Mutating an antibody Fv against an Acinetobacter N-acetyltransferase

The target is an Acinetobacter N-acetyltransferase, possibly just one domain of it: MKEKSMEVQHYENDQRGAFIIPENGERLGELTYVWQGEDKFAIDHTWVSPAARGRGVARELLDAAVAYAREKQVKIIPVCSYVATMFQREKSFADVAV

The starting Fv, numbered sequentially along each chain: VH: QVQLQESGPGLVAPSQSLSITCTVSGFSLTSYGVNWVRQPPGKGLEWLGMINANGNTYYNSALKSRLSISKDNSKSQVFLKMNSLHTDDTARYYCARFNTVAIDYWGQGTTVTVSS VL: DIVLTQSPASLSASVGETVTITCRASGNIHINLAWYQQKQGKSPQLLVYYAFMLADGVPSRFSGSGSGTQYSLKINSLQPDDFGSYYCQHTNYPSTFGGGTKLEIK

Predicted complex (target, then binder):
Amino acid sequence: MKEKSMEVQHYENDQRGAFIIPENGERLGELTYVWQGEDKFAIDHTWVSPAARGRGVARELLDAAVAYAREKQVKIIPVCSYVATMFQREKSFADVAV
Amino acid sequence: QVQLQESGPGLVAPSQSLSITCTVSGFSLTSYGVNWVRQPPGKGLEWLGMINANGNTYYNSALKSRLSISKDNSKSQVFLKMNSLHTDDTARYYCARFNTVAIDYWGQGTTVTVSS
Amino acid sequence: DIVLTQSPASLSASVGETVTITCRASGNIHINLAWYQQKQGKSPQLLVYYAFMLADGVPSRFSGSGSGTQYSLKINSLQPDDFGSYYCQHTNYPSTFGGGTKLEIK
Repeated sequence: MKEKSMEVQHYENDQRGAFIIPENGERLGELTYVWQGEDKFAIDHTWVSPAARGRGVARELLDAAVAYAREKQVKIIPVCSYVATMFQREKSFADVAV
Repeated sequence: QVQLQESGPGLVAPSQSLSITCTVSGFSLTSYGVNWVRQPPGKGLEWLGMINANGNTYYNSALKSRLSISKDNSKSQVFLKMNSLHTDDTARYYCARFNTVAIDYWGQGTTVTVSS
Repeated sequence: DIVLTQSPASLSASVGETVTITCRASGNIHINLAWYQQKQGKSPQLLVYYAFMLADGVPSRFSGSGSGTQYSLKINSLQPDDFGSYYCQHTNYPSTFGGGTKLEIK
């Protein structure tokens, strides 16, 4: 396994959550979601700082959310356009896509 | 053990400049951003600006022409300078640590009175 | 810059009551919102971050909610220690604070 370059932090309560990647005391990127019942959550926002473009931040956030969904055995509703596009492009997400 | 301590001039005449030093301990300025916030007597909080861990600055757009924030990482100090003071700049001035999601520690604040 | 409008500006309530304070943003802030409590003569203290997460040591009778442009802080079963001023803050930069809500004992 190669050295990880980004730490992903996860915050949630029983209704919603967020994944963030911090750098230099700021958020480099964030992905937010809302639980819809117990069996799925809707990703409604993915954002990457302009300074971090081209560094794979949005993908790292998506991969963290997908890993979480797999662990919880739940599905993801791709409300935000980035996630919707990625779910359409990559069949590897089919097990978590709504 | 995280602490922030503001030190300022107390009383300043109008049209002069304000300089306040925030001395921090229990954390590194290379890991956390620091905000400046003021509160006029009996009024609410007003965000002034922020310097992040790598030295980039952000300012309240209404005040930005008069503000400068800098820091010295080796001395654990953050500096606020405000030019062309008015009596409306009378306030308690705080420095406060940003932990990437919110301000989690505040200094006690220092009162600056702008008066003839 | 984002403008945050808090309401009400002041509120009187009795111990044991439940109150709700609102914060409306001029544009979508995507849950990048914090709530602070300031007691008379003291520095502000963090209550809620990311619109819904309680800070360490904050009693569970406090809760935050909202999304988009509309956010709320709810305080259940008011205690004497809860009276003071409350501020919302947009936690991206450039940042802003709401105008505040003063919560007074009735």

All structures and binding effects described here are computed predictions, not measurements.

1. The first round combines heavy-chain N54D + light-chain N32H. The former position, in CDR-H2, rests on target N24; the latter, in CDR-L1, hydrogen-bonds to target R27 and E30. Predicted affinity falls, and the starting design remains the parent sequence. The aspartate adds a hydrogen bond to N24, while the histidine bonds to E30 but only leans on R27. Losing the bridge between these oppositely charged strand residues may be the cost, though either mutation could be responsible.

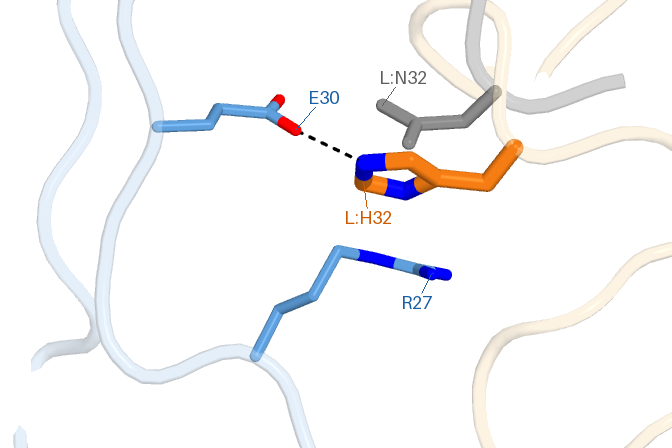
Light-chain N32H beside target R27 and E30, with the old side chain gray, the new one orange and target residues blue. Dashes in these pictures mark polar contacts in a single prediction; the description keeps to bonds found in a majority of the models.

2. Heavy-chain Y32T + light-chain N92Q replaces a CDR-H1 tyrosine that grazes target G25 and a CDR-L3 asparagine bonded to target R27. The pair outperforms in silico and becomes the parent sequence. Neither new residue makes a firm contact, but light-chain T91 gains a hydrogen bond to R27, and light-chain Y50 leaves target I20. The arginine may be better accommodated, although the contacts do not clearly explain the gain.

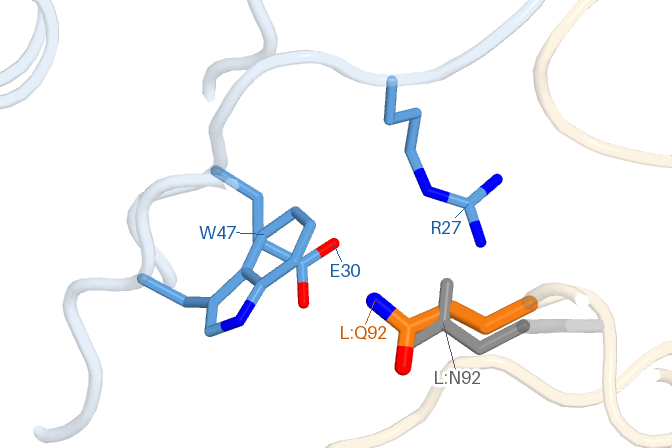
Light-chain N92Q with target R27, E30 and W47.

3. Next is heavy-chain S31N + light-chain N32H. The CDR-H1 serine only brushes target G25, and the asparagine still bridges target R27 and E30. This variant is predicted to bind much worse and is discarded. Heavy-chain N31 is as marginal as the serine was, whereas the histidine again gives up the bond to R27, making it the likelier culprit.

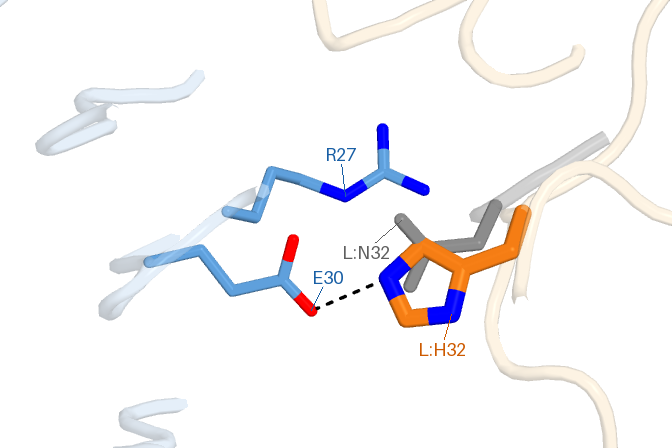
Light-chain N32H against target R27 and E30.

4. Heavy-chain Y58M + light-chain Y49F alters a CDR-H2 tyrosine that packs against and bonds to target E26, and a framework tyrosine lying on target Y11. Predicted affinity is essentially unchanged, so the parent sequence stays. The phenylalanine keeps the Y11 contact, suggesting that the ring suffices. The methionine lets go of E26 and CDR-H2 loosens from target N24, perhaps offset by new bonds from heavy-chain S31 to the target G25 backbone and from light-chain Y50 to target R27.

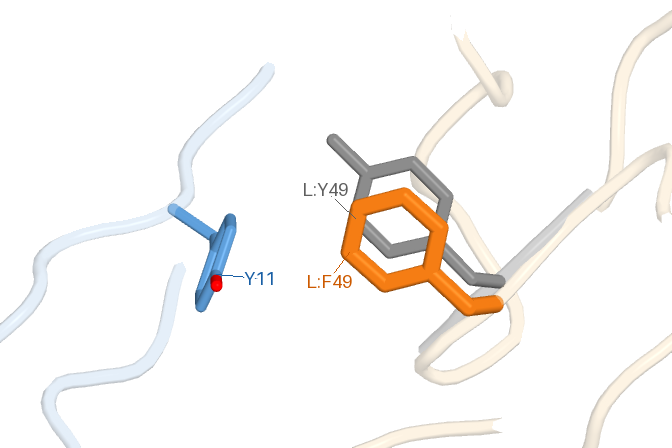
Light-chain Y49F next to target Y11.

5. Heavy-chain S31N + G33V changes two CDR-H1 residues that scarcely reach target G25. The combination is computed to be favorable and is carried forward. N31 now packs against target N24, and V33 against target G25 and E26. Heavy-chain T100 gains a backbone-to-backbone bond with G25, although CDR-H2 loses bonds to N24 and E26. The larger side chains probably fill space beside the target loop, but their contributions cannot be separated.

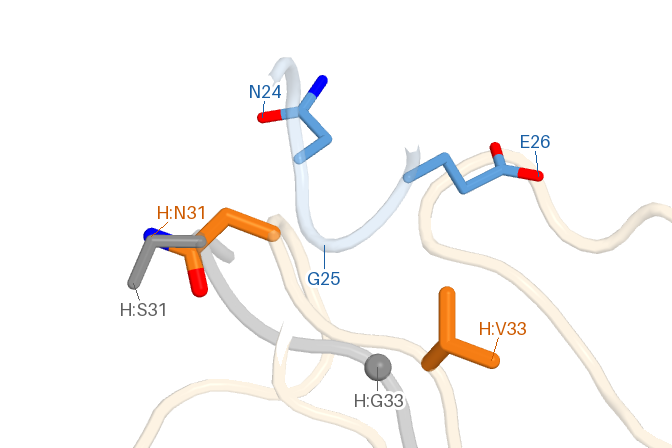
Heavy-chain G33V and S31N with target N24, G25 and E26.

6. In heavy-chain A53D + light-chain N32H, the CDR-H2 alanine starts out against target N24, and the asparagine bonded to target R27 and E30. Predicted affinity falls sharply, and the parent sequence is retained. The aspartate bonds to the backbone of target N24 and G25, but several contacts gained in round 5 disappear, including the bond from heavy-chain T100 to G25. The histidine reaches target W47 yet still offers R27 no hydrogen bond. Both disruptions could contribute.

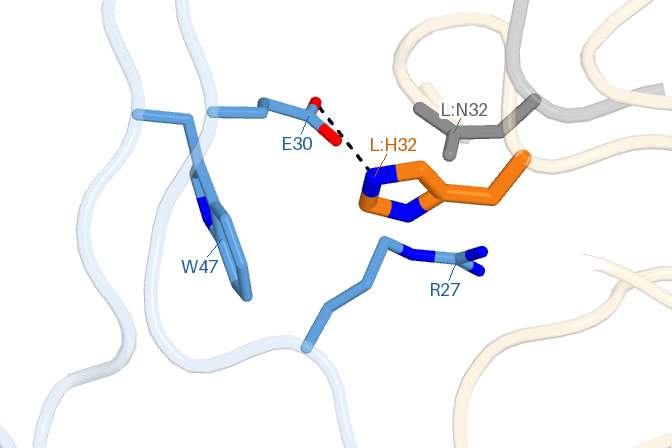
Light-chain N32H among target R27, E30 and W47.

7. Heavy-chain A53H + light-chain H30L replaces the same alanine on target N24, along with a CDR-L1 histidine that packs against and bonds to target H45. The variant underperforms in silico and is dropped. Heavy-chain H53 bonds to N24, while the leucine keeps only the packing on H45. Light-chain N32 also loses its bond to target E30, and light-chain T91 its backbone bond to target R27, so the damage may spread through the neighboring polar network.

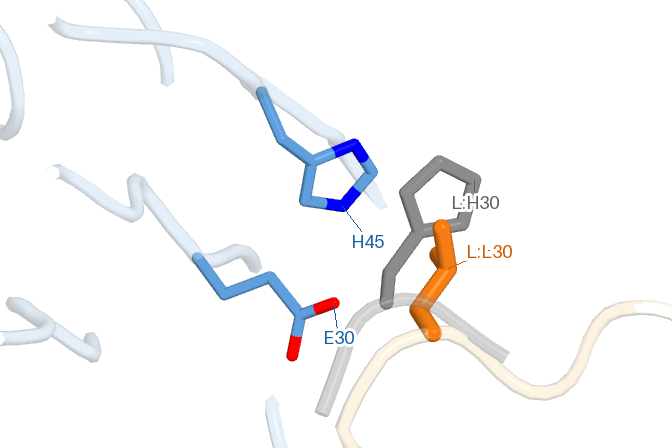
Light-chain H30L near target E30 and H45.

8. Light-chain H30G + M53Q removes the side chain bonded to target H45 and swaps a CDR-L2 methionine lying across target Y11 and E12. The pair is computed to be unfavorable and is not kept. Glycine makes no lasting contact, and glutamine retains only Y11. The same two bonds to target E30 and R27 vanish as in round 7, hinting that light-chain H30 helps hold its neighbors in register.

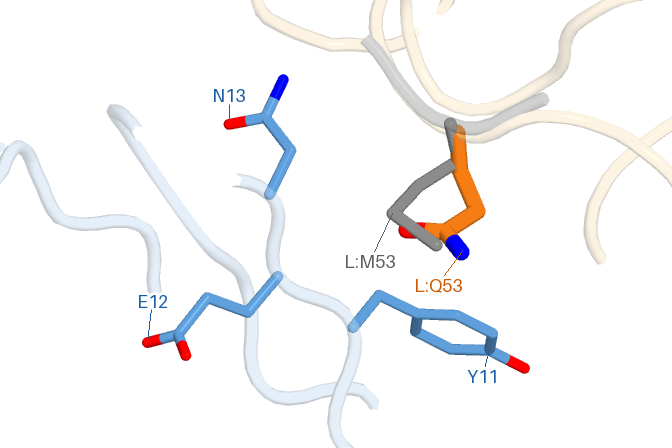
Light-chain M53Q beside target Y11, E12 and N13.

9. This round tests heavy-chain T100L + light-chain M53R. The CDR-H3 threonine touches target P22 and R27 and bonds through its backbone to target G25 and R27; the methionine covers target Y11 and E12. Predicted binding holds level, leaving the parent sequence in place. Leucine spreads onto target I20 and E26 with both backbone bonds intact, and arginine keeps Y11 while bonding to the E12 backbone. The extra contacts bring no evident benefit.

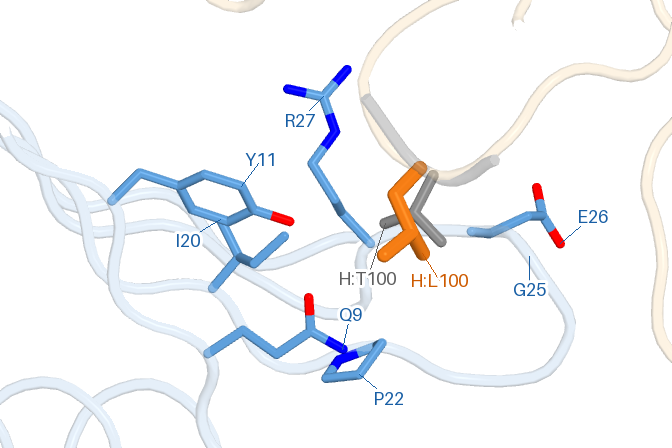
Heavy-chain T100L with target residues including I20, P22, G25, E26 and R27.

10. Heavy-chain V101L + light-chain I31L changes a CDR-H3 valine just within reach of target Y11 and I20, and a CDR-L1 isoleucine resting on target T32. Predicted affinity rises, and this becomes the parent sequence. Heavy-chain L101 packs on target Y11 and R27, while light-chain L31 adds target R16 to T32. Leucine's reach plausibly suits the aromatic ring and the arginines' aliphatic stems, outweighing a few lost light-chain contacts, including the G66 backbone bond to R16. Neither mutation can be credited alone.

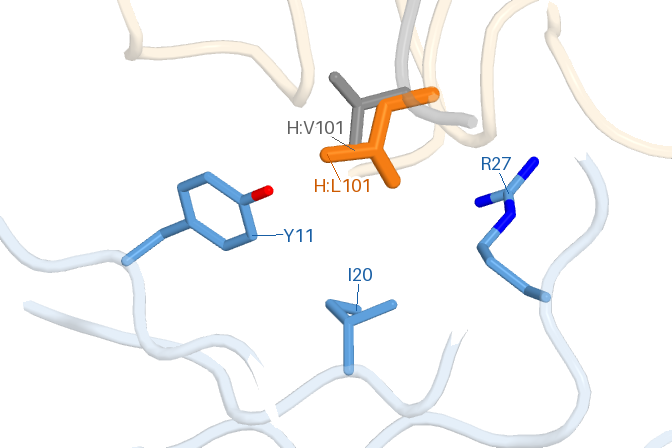
Heavy-chain V101L with target Y11, I20 and R27.

11. Heavy-chain N52R + T100K replaces a CDR-H2 asparagine bonded to target E26 and the threonine that lies on target P22 with its backbone bonded to target G25 and R27. The variant performs about as well in silico and is not adopted. Arginine forms a salt bridge with E26, and lysine adds packing on target I20 and E26 while keeping the backbone bonds. The cost of desolvating the charges may cancel what they gain.

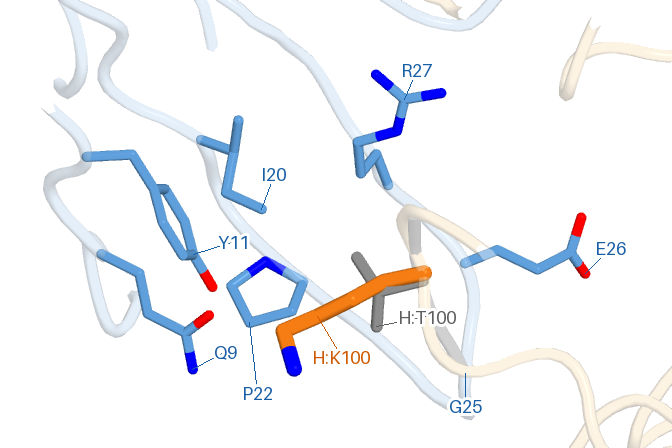
Heavy-chain T100K with target residues including I20, P22, G25, E26 and R27.

12. Heavy-chain N99D + light-chain N32H pairs a CDR-H3 position that skims target G25 with the asparagine bridging target R27 and E30. Predicted affinity hardly moves, and the parent sequence stands. The aspartate stays peripheral, the histidine again bonds only to E30, and CDR-H3 loses contacts with target P22 and R27. The contacts do not explain why this is tolerated. Any penalty for the histidine apparently depends on its partner mutation or the surrounding sequence.

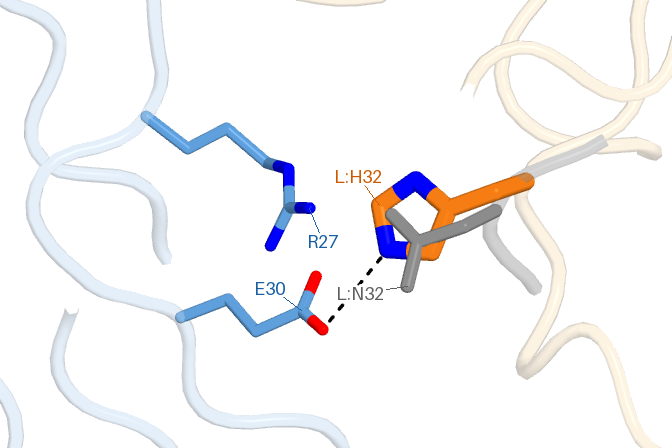
Light-chain N32H alongside target R27 and E30.

13. Heavy-chain N99V + light-chain F52P alters the same position near target G25, plus a CDR-L2 phenylalanine spanning target Y11, E12, N13 and R16. The result is predicted to bind worse and is set aside. Valine remains marginal, but proline keeps only a glancing contact with N13. Losing the broad aromatic cover over these strands is the likely cause, and proline may also constrain the CDR backbone.

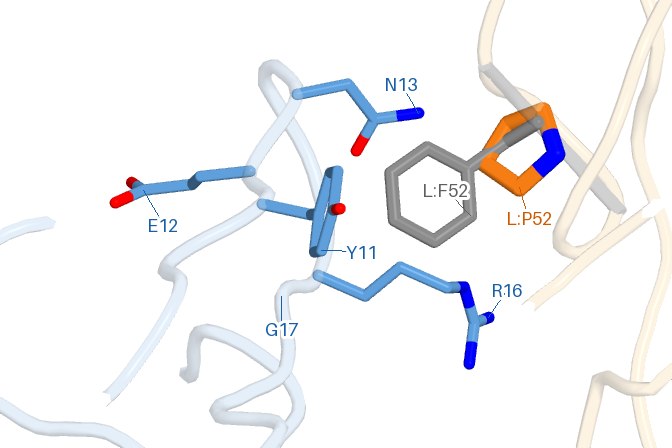
Light-chain F52P with target Y11, E12, N13, R16 and G17.

14. Heavy-chain T32S + light-chain Y49F trims a CDR-H1 threonine at the edge of target N24 and the framework tyrosine on target Y11. The computed effect is neutral, so neither is carried forward. Both positions keep their contacts, and as in round 4 the tyrosine's hydroxyl seems dispensable.

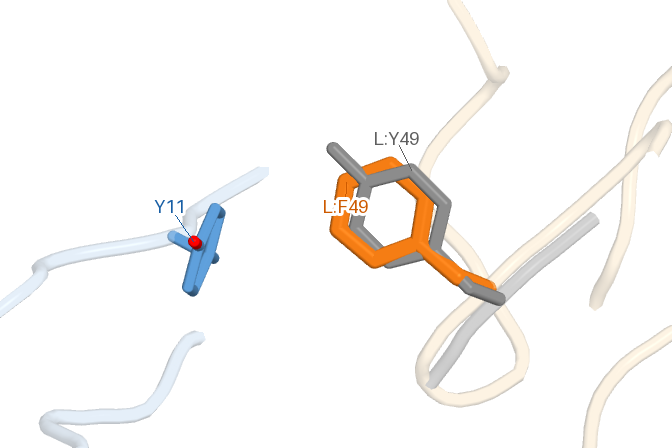
Light-chain Y49F against target Y11.

15. Light-chain M53Q + Y93W replaces the methionine, now packing only on target Y11, and a CDR-L3 tyrosine that grazes target E26. Predicted affinity stays about the same, and the parent sequence continues. Glutamine holds Y11 and tryptophan bonds to E26, while light-chain H30 loses its bond to target H45. That bond alone therefore seems inessential, and the tolerance of glutamine points toward light-chain H30G as the liability in round 8.

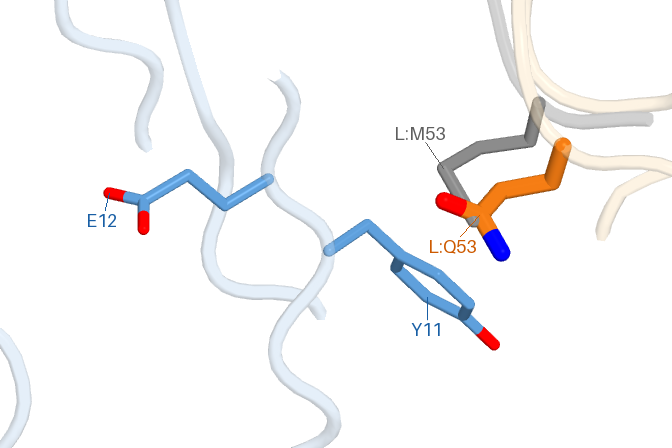
Light-chain M53Q with target Y11 and E12.

16. Heavy-chain T100K + light-chain L31V revisits the threonine contacting target P22, G25 and R27, and shortens the leucine on target R16 and T32. There is no appreciable change in silico, and the parent sequence is kept. Lysine again reaches target I20 and preserves the backbone bonds. Valine largely withdraws from both partners, so either the leucine contributes modestly or fresh CDR-L2 contacts with target E12, G17 and E30 compensate.

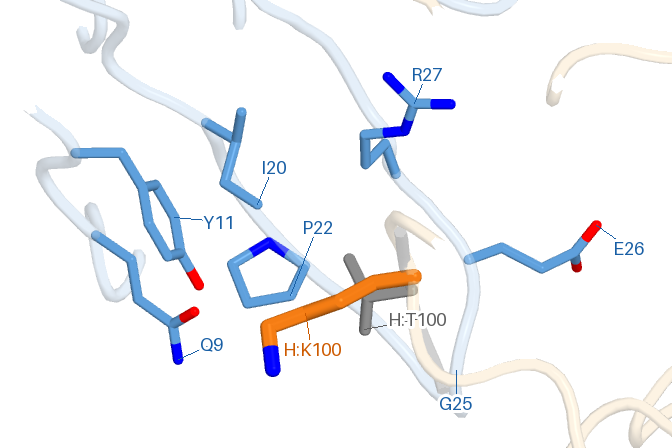
Heavy-chain T100K near target residues including I20, P22, G25 and R27.

17. Light-chain L31D + Y50R replaces the leucine on target R16 and T32, and a CDR-L2 tyrosine that covers target A18, I20 and T32 and bonds to target E30. The pair is computed to be unfavorable and is rejected. Aspartate forms a salt bridge with R16 and arginine another with E30, but the arginine also sits close to the like-charged target R27. Packing on A18 and T32 is lost, as are the bonds from light-chain H30 to target H45 and light-chain N32 to E30. Repulsion and lost packing probably outweigh the salt bridges.

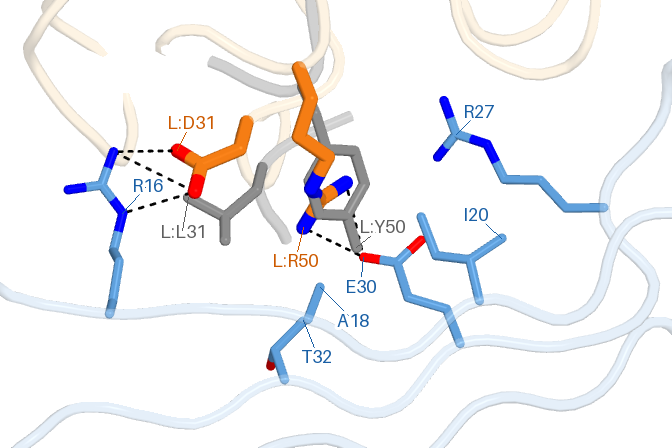
Light-chain Y50R and L31D with target R16, A18, I20, R27, E30 and T32.

The best design is the parent sequence from round 10, carrying heavy-chain S31N + Y32T + G33V + V101L and light-chain I31L + N92Q. Its modelled interface is confident, and it is predicted to bind much better than the starting Fv.

Its sequence is: VH: QVQLQESGPGLVAPSQSLSITCTVSGFSLTNTVVNWVRQPPGKGLEWLGMINANGNTYYNSALKSRLSISKDNSKSQVFLKMNSLHTDDTARYYCARFNTLAIDYWGQGTTVTVSS VL: DIVLTQSPASLSASVGETVTITCRASGNIHLNLAWYQQKQGKSPQLLVYYAFMLADGVPSRFSGSGSGTQYSLKINSLQPDDFGSYYCQHTQYPSTFGGGTKLEIK

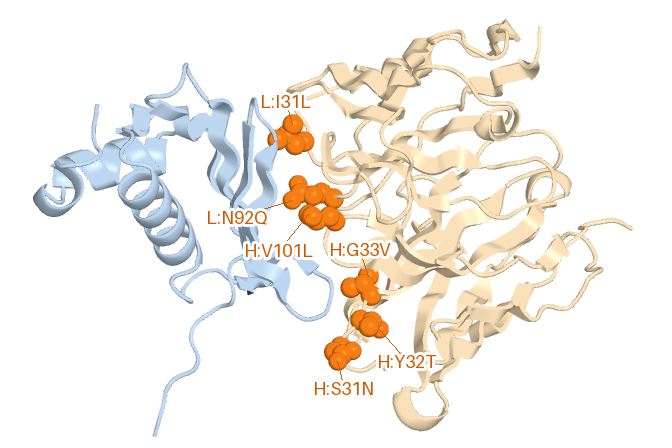
The final complex, with the target pale blue, the Fv pale orange and side chains that differ from the start as orange spheres.

Against this target, the predictions favor close packing around a polar center at target R27 and E30. That center is best served by asparagine at light-chain 32, which bonds to both, supported by light-chain T91 and Y50. Histidine at light-chain 32 never features in an improvement and usually accompanies a loss. Histidine does suit light-chain 30, facing target H45, where variants with leucine or glycine fare worse.

On the surrounding strands, the predictions favor aromatic and aliphatic cover: light-chain Y50 over target A18, I20 and T32, light-chain F52 across target Y11 to R16, tyrosine or phenylalanine at light-chain 49, and leucines at heavy-chain 101 and, less critically, light-chain 31. Around target N24 to E26, they favor heavy-chain N31 and V33, with N52 bonded to E26 and a small alanine at 53. Heavy-chain 100 appears to work through its backbone and accepts threonine, leucine or lysine, while light-chain 53 is also permissive.

The computed results argue against removing the light-chain F52 ring, placing positive charge at light-chain 50 beside target R27, or trading packing for salt bridges, which bring no net predicted gain in the variants that add them.